User: Which surface of this bacterial PIN domain-containing protein does the nanobody cover?

Target: MITAVDTNVLLDVFGADETFGPRSRSALEQSLGEGALVVSDAVWAETVAAFPDHKAATDAFARLGVGYSAPTHEAATRAGMAWRSYRAAGGPRTRVVADFVIGAHALVQADRLLTRDRGFYRRYFTDLTVLDPTA

Starting nanobody: DVQLVESGGGLVQPGGSLRLSCAASGFTFGIKSMGWFRQAPGKEREFIGSQIVRRGDTFYAVSEKGRFTISRDNSKNTLYLQMNSLRPEDTAVYYCAAVRKSLSKTLTAYWGQGTLVTVSS

In silico complex, binder last:
Amino acid sequence: MITAVDTNVLLDVFGADETFGPRSRSALEQSLGEGALVVSDAVWAETVAAFPDHKAATDAFARLGVGYSAPTHEAATRAGMAWRSYRAAGGPRTRVVADFVIGAHALVQADRLLTRDRGFYRRYFTDLTVLDPTA
Amino acid sequence: DVQLVESGGGLVQPGGSLRLSCAASGFTFGIKSMGWFRQAPGKEREFIGSQIVRRGDTFYAVSEKGRFTISRDNSKNTLYLQMNSLRPEDTAVYYCAAVRKSLSKTLTAYWGQGTLVTVSS
């Protein structure tokens, strides 16, 4: 099982979130036991920004066993298509392109996405299997 | 249902090589990924690596040091594990796994019976 991980799940663990930390940690541990954990470039960048320096972030990724998985041209194309469909369905411009890259990357290059943002991904990536650590 | 059959296990000397095969049959439509695991006596099952079927993206366990290579024959629904520079610590039962997505988007993992690899002088 190849599990793509969203930023919110990683930050729950690295930031020791009192509400979501234990469930997000449990979901990551179970997913790693079932196969590989991977993150897209957007998730990597967003996670690194939460650390005081890049070495601390890099060390944290290594300890967790997370692999870096760059989006392909196909994933980027599907992200653009999903964004167009989102706007055509009346979706507000509050979502950034990175959200669609995360969903498309998981759809094309992984088995599932682990995220707390299940409503967005299930609605706009209907063929994506979404795992929510709080569900 | 999906059936997975591993083959190619056996006895090999340290420093040797083996190629394991895993043939998928049955309802193979919807397989998203295939991978290899191993279990040594008295130990938990260990992930080796897996491949996304459609694109061929391959992911290895972080602990993997480049001695093992995963490949696949799309025309035969067969996954391979090439193991080189084998060590006694590689002695284990090797399992093939496949992840299938149903129309309801449920993921199901299917497992083979395993093939024994023994690395011993």
């Amino acid at each position: 099982m190849i599990t793509a991980v969203d930023t919110n799940v990683l930050l729950d663990v690295f930031g020791a979130d009192e509400t979501f930390g234990p469930r997000s940690r449990s979901a990551l541990e179970q997913s790693l036991g079932e196969g590989a954990l991977v993150v897209s470039d957007a998730v990597w960048a967003e996670t690194v920004a939460a650390f005081p320096d890049h070495k601390a972030a890099t060390d944290a990724f290594a300890r967790l066993g997370v692999g870096y998985s760059a989006p392909t041209h196909e994933a980027a194309t599907r992200a653009g298509m999903a964004w167009r469909s989102y706007r055509a369905a009346g979706g507000p411009r509050t979502r950034v392109v990175a959200d669609f890259v995360i969903g498309a990357h998981a759809l094309v290059q992984a088995d599932r996405l682990l995220t707390r943002d299940r409503g967005f991904y299930r609605r706009y990536f209907t063929d994506l299997t979404v795992l929510d650590p709080t569900a | 249902d999906v059936q997975l059959v591993e083959s190619g296990g056996g006895l090999v000397q340290p420093g040797g090589s083996l190629r394991l095969s895993c043939a998928a049959s049955g309802f193979t439509f919807g397989i998203k990924s295939m991978g290899w695991f191993r279990q040594a006596p008295g130990k938990e099952r260990e992930f080796i690596g897996s491949q996304i079927v459609r694109r061929g993206d391959t992911f290895y366990a972080v602990s993997e040091k480049g001695r093992f290579t995963i490949s696949r024959d799309n025309s035969k629904n067969t996954l391979y594990l090439q193991m080189n520079s084998l060590r006694p610590e590689d002695t284990a039962v090797y399992y093939c796994a496949a992840v299938r997505k149903s129309l309801s988007k449920t993921l199901t993992a299917y497992w083979g019976q395993g093939t024994l690899v023994t690395v011993s002088s």

Reply: The modelled site spans strand residues such as Met1, Ile2 and Val38, a helix end and loop from Leu107 to Asp111, and patches around Ser69, Glu74 and Thr129. The starting nanobody has no reliable placement there. Nothing here comes from an assay: structures and binding effects alike are computed. Numbering runs sequentially along each chain, and each design is compared with the parent sequence, the best one so far.

User: What does threonine in place of the binder's Val99 do to binding?

Reply: Decline, as predicted. Threonine trades a methyl for a hydroxyl in CDR3, but neither version docks clearly enough to show why that matters.

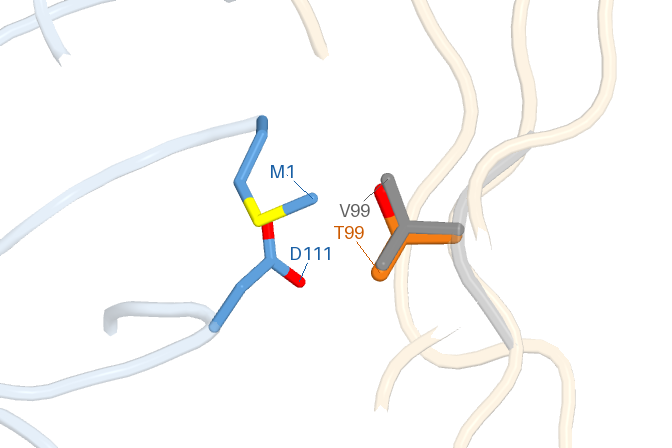
Threonine (orange) in place of Val99 (gray), with target Met1 and Asp111 (blue). Each close-up shows one of several predicted models, with close polar atoms joined by dashes; the text follows the consensus of the predictions, so the two can differ.

User: Does methionine in place of Phe59, in CDR2, favour binding or disfavour it?

Reply: Disfavours it, in the model. A flat ring becomes a flexible chain, with no dependable contacts to explain the drop.

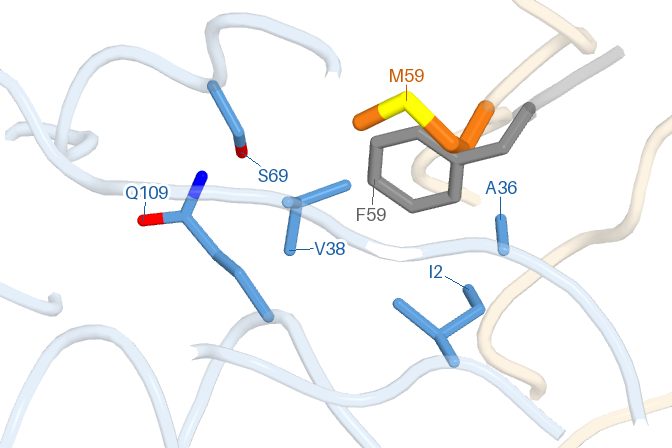
Methionine in place of Phe59, with target Ile2, Val38 and Ser69.

User: Quick check on asparagine in place of Lys101, in CDR3: gain, loss or wash?

Reply: A predicted loss. The side chain shortens and loses its charge, but uncertain placement leaves the cause open.

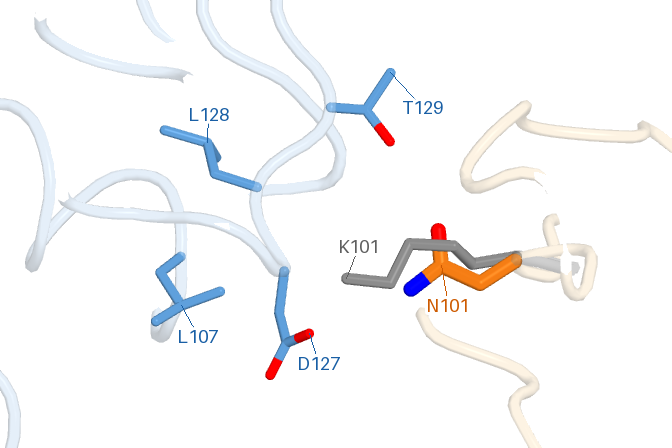
Asparagine in place of Lys101, with target Asp127, Leu128 and Thr129.

User: Does alanine in place of Ile52, in CDR2, make a stronger binder?

Reply: No, it is predicted to be weaker. Alanine offers less hydrophobic surface, though neither structure is firm enough to identify a lost contact.

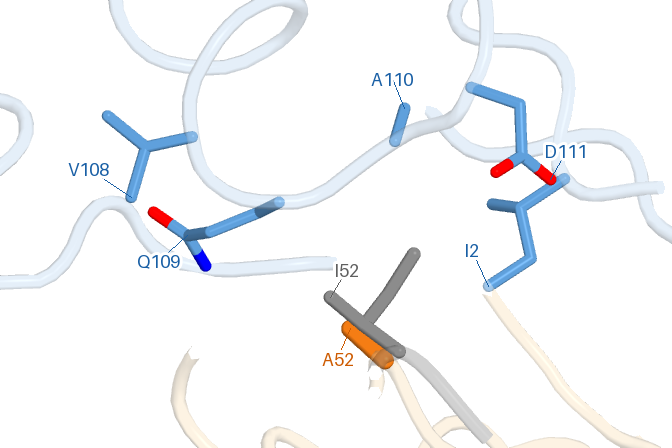
Alanine in place of Ile52, with target Ile2, Gln109 and Ala110.

User: Would one expect weaker binding with arginine in place of Ser50, in CDR2?

Reply: Yes, weaker binding is expected. Arginine adds bulk and charge, and the unsettled docking cannot say which matters. The starting nanobody remains the parent sequence.

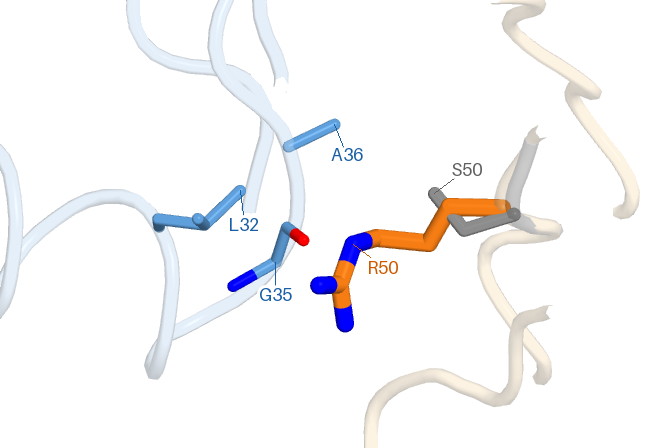
Arginine in place of Ser50, with the old binder laid onto the new pose and target Leu32, Gly35 and Ala36 shown.

User: Briefly, what follows from alanine in place of Lys105, in CDR3?

Reply: A predicted improvement, and this becomes the parent sequence. The previously unplaced nanobody now has a defined position, with the Ala105 backbone hydrogen-bonding to target Thr129. Removing the long, charged side chain may let the loop's main chain approach.

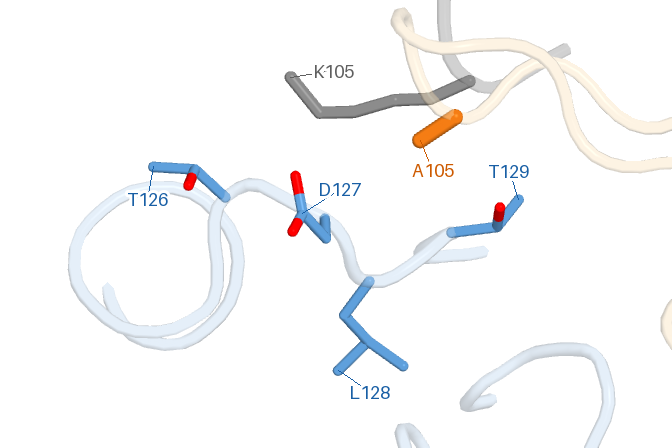
Alanine in place of Lys105, with target Thr126 through Thr129.

User: Is binding favoured or disfavoured by tyrosine in place of the binder's Phe59?

Reply: Strongly favoured, by prediction, and the change is carried forward. Phenylalanine already rests against target Ile2, Val38 and Ser69. Tyrosine keeps that packing, reaches Ala36, and hydrogen-bonds to Ser69 and the Gln109 backbone. Its hydroxyl probably anchors the ring at the polar rim of a hydrophobic patch. Binder Arg55 also gains contact with target Val108.

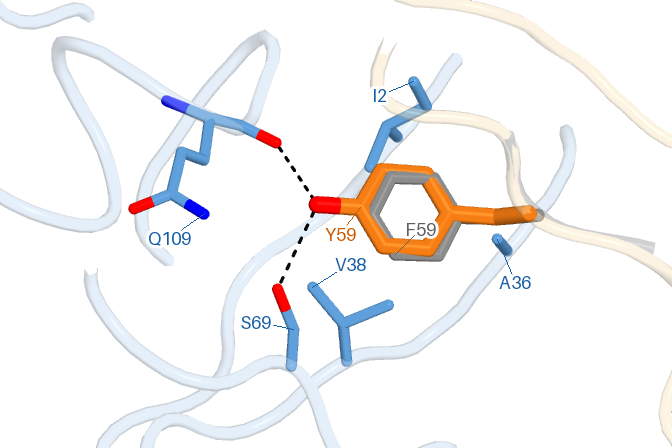
Tyrosine in place of Phe59, with target Ile2, Ala36, Val38, Ser69 and Gln109.

User: Tyrosine in place of the binder's Ile52: gain, loss or wash?

Reply: A large predicted loss. Isoleucine nestles against target Ile2, Gln109 and Ala110, whereas tyrosine leaves no reliable docking. Since alanine also fares worse, the position seems to suit a medium-sized hydrophobic group.

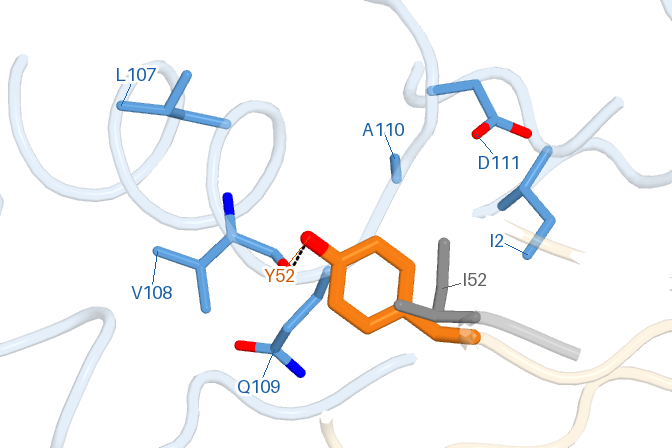
Tyrosine in place of Ile52, with target Ile2, Gln109 and Ala110.

User: Is the design with isoleucine in place of Leu107, in CDR3, a stronger binder?

Reply: No, it is modelled as weaker. Leucine touches target Met1, Asp111, Arg112 and Thr129; isoleucine retains only Met1 and Thr129. Branching nearer the backbone apparently fits less well. Binder Arg55 also loses its contact with target Val108.

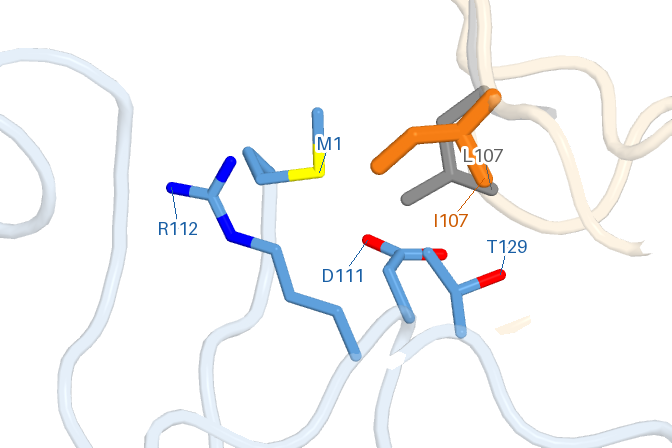
Isoleucine in place of binder Leu107, with target Met1, Asp111, Arg112 and Thr129.

User: Would one anticipate poorer binding with glutamate in place of the binder's Tyr59?

Reply: Yes, far poorer binding is anticipated. Without tyrosine's packing and hydrogen bonds, no convincing complex forms. A charge is probably costly beside target Ile2 and Val38.

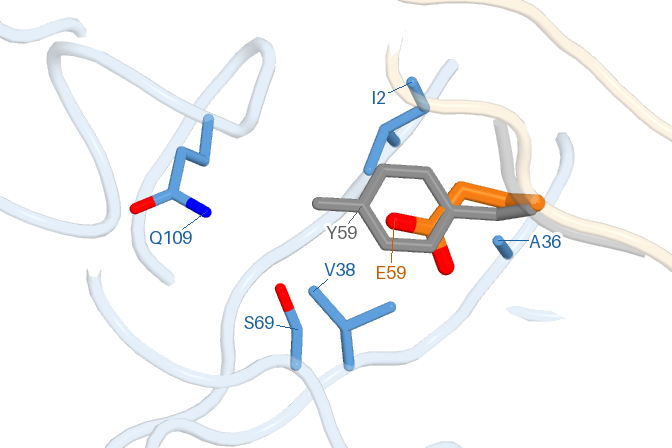
Glutamate in place of Tyr59, laid onto the parent's pose, with target Ile2, Val38 and Ser69.

User: Sum up the effect of aspartate in place of Ser33, in CDR1.

Reply: A steep predicted decline. Serine hydrogen-bonds to target Asp111, and with aspartate the placement becomes uncertain, plausibly because the neighbouring carboxylates repel.

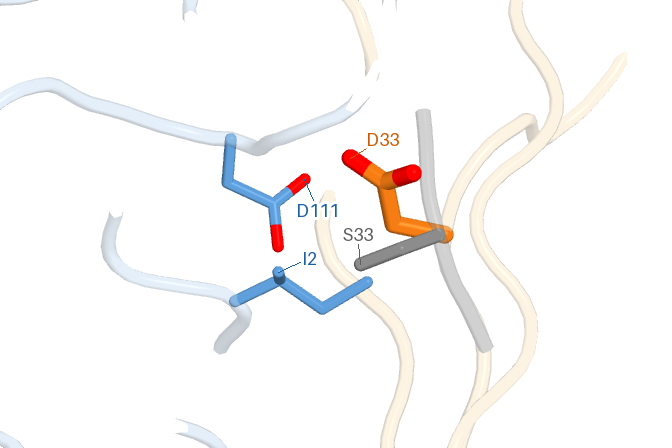
Aspartate in place of Ser33, laid onto the parent's pose, with target Ile2 and Asp111.

User: Does tyrosine in place of Gln51, in CDR2, help binding or hinder it?

Reply: It hinders predicted binding greatly, and the docking loses definition. Glutamine only grazes target Ile2, so the contacts do not explain a loss this large.

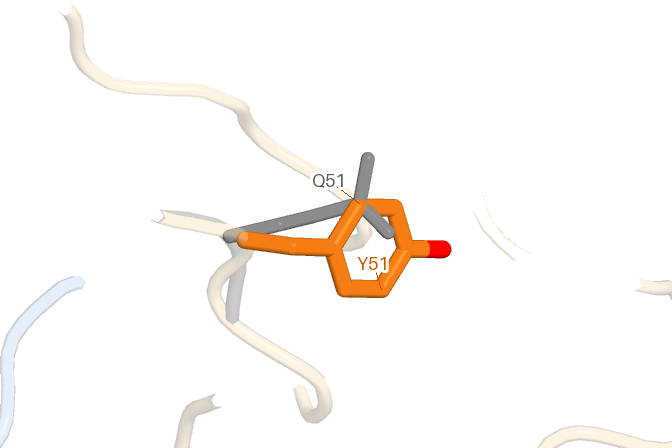
Tyrosine in place of Gln51, laid onto the parent's pose, with no target residue close enough to draw.

User: Gain, loss or wash for alanine in place of Lys32, in CDR1?

Reply: A heavy computed loss. Lysine hydrogen-bonds to the backbone of target Leu107 and Ala110 and lies against Asp111. Its amine likely suits the carbonyls exposed at this helix end. Alanine has neither the reach nor the amine, and the design finds no settled position.

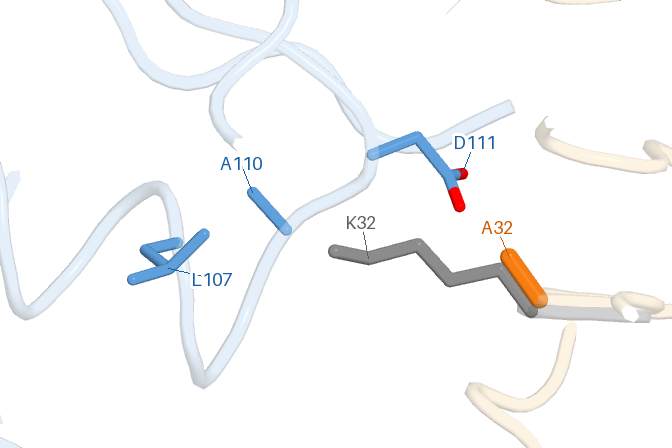
Alanine in place of Lys32, with target Leu107, Ala110 and Asp111.

User: Is binding stronger with threonine in place of the binder's Tyr59?

Reply: No, it is predicted to be much weaker, with no trustworthy placement. Threonine has a hydroxyl, but is presumably too short to cover target Ile2 and Val38 while reaching Ser69 and Gln109.

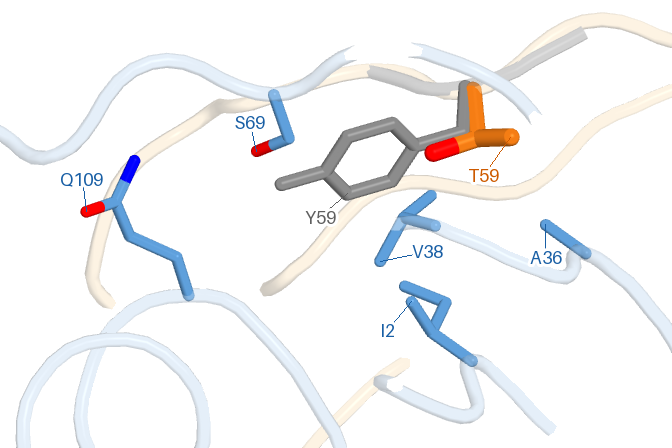
Threonine in place of Tyr59, laid onto the parent's pose, with target Ile2, Val38, Ser69 and Gln109.

User: Should lysine in place of Ala109, in CDR3, leave binding weaker than in the parent sequence?

Reply: No, better binding is expected, and the change is kept. Alanine makes no consistent target contact, while lysine lies against target Met1. Its long hydrocarbon stem may supply the useful packing.

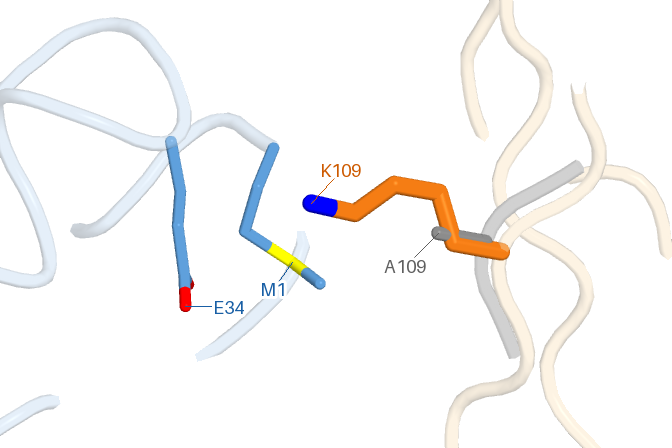
Lysine in place of Ala109, with target Met1 and Glu34.

User: What comes of threonine in place of Arg55, in CDR2?

Reply: Improvement, by prediction, so it joins the parent sequence. Arginine forms a salt bridge with target Glu74, hydrogen-bonds to Thr72, and leans on Thr72 and Val108. Threonine merely brushes Glu74 and Val108, so contacts do not account for the gain.

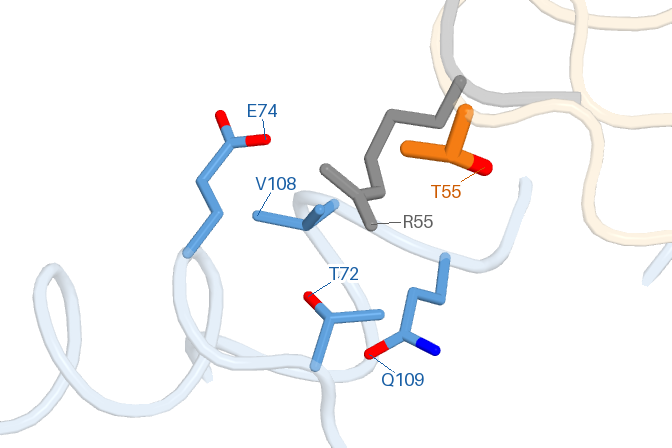
Threonine in place of Arg55, with target Thr72, Glu74 and Val108.

User: Does isoleucine in place of Asp57, in CDR2, favour binding or disfavour it?

Reply: Neither, the prediction suggests, so aspartate stays. Both side chains rest against target Gln109, a contact that seems not to need the charge.

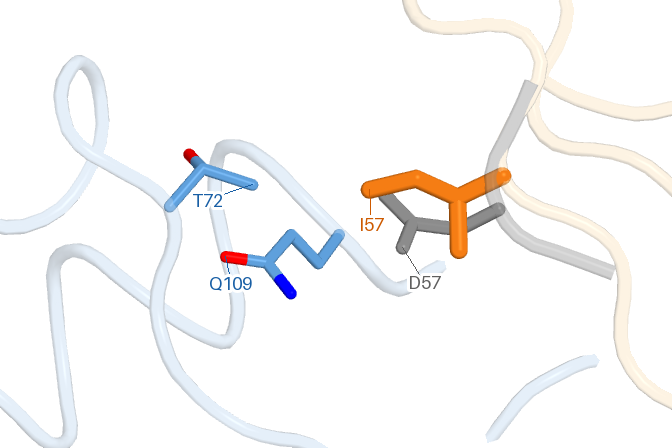
Isoleucine in place of Asp57, with target Thr72 and Gln109.

User: Which design comes out best, and what does this target want?

Reply: The best carries Thr55, Tyr59, Ala105 and Lys109, and is predicted to bind far better than the start, with a well-defined interface.

Its sequence: DVQLVESGGGLVQPGGSLRLSCAASGFTFGIKSMGWFRQAPGKEREFIGSQIVRTGDTYYAVSEKGRFTISRDNSKNTLYLQMNSLRPEDTAVYYCAAVRKSLSATLTKYWGQGTLVTVSS

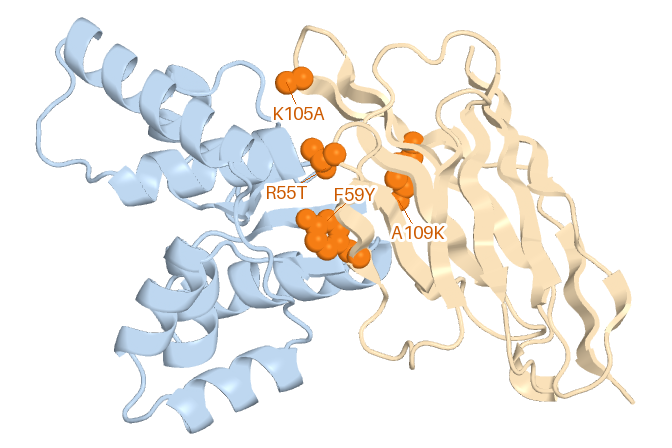
The whole final complex, with the target pale blue, the binder pale orange and side chains that differ from the start as orange spheres.

The predictions favour hydrophobic cover over target Met1, Ile2 and Val38, edged by hydrogen bonds. In CDR2, that means tyrosine at 59, for both ring and hydroxyl, a medium aliphatic residue at 52, and a small one at 50, where serine meets target Ile2. In CDR1, they favour Lys32 reaching the target's helix end and neutral Ser33 bonding to target Asp111.

In CDR3, they favour Val99, Leu107 and Lys109 gathered around target Met1, Lys101 bonding to the backbone of target Asp127, and a small residue at 105 beside target Thr129. Binder Phe37 and Phe47 add framework packing and Arg54 pairs with target Glu74, though no design tests their importance. Binder position 55 does better with threonine than arginine, and 57 accepts aspartate or isoleucine.

In the binder, the predictions weigh most heavily against acidic residues at 33 or 59, threonine at 59, tyrosine at 51 or 52, and trimming Lys32 to alanine.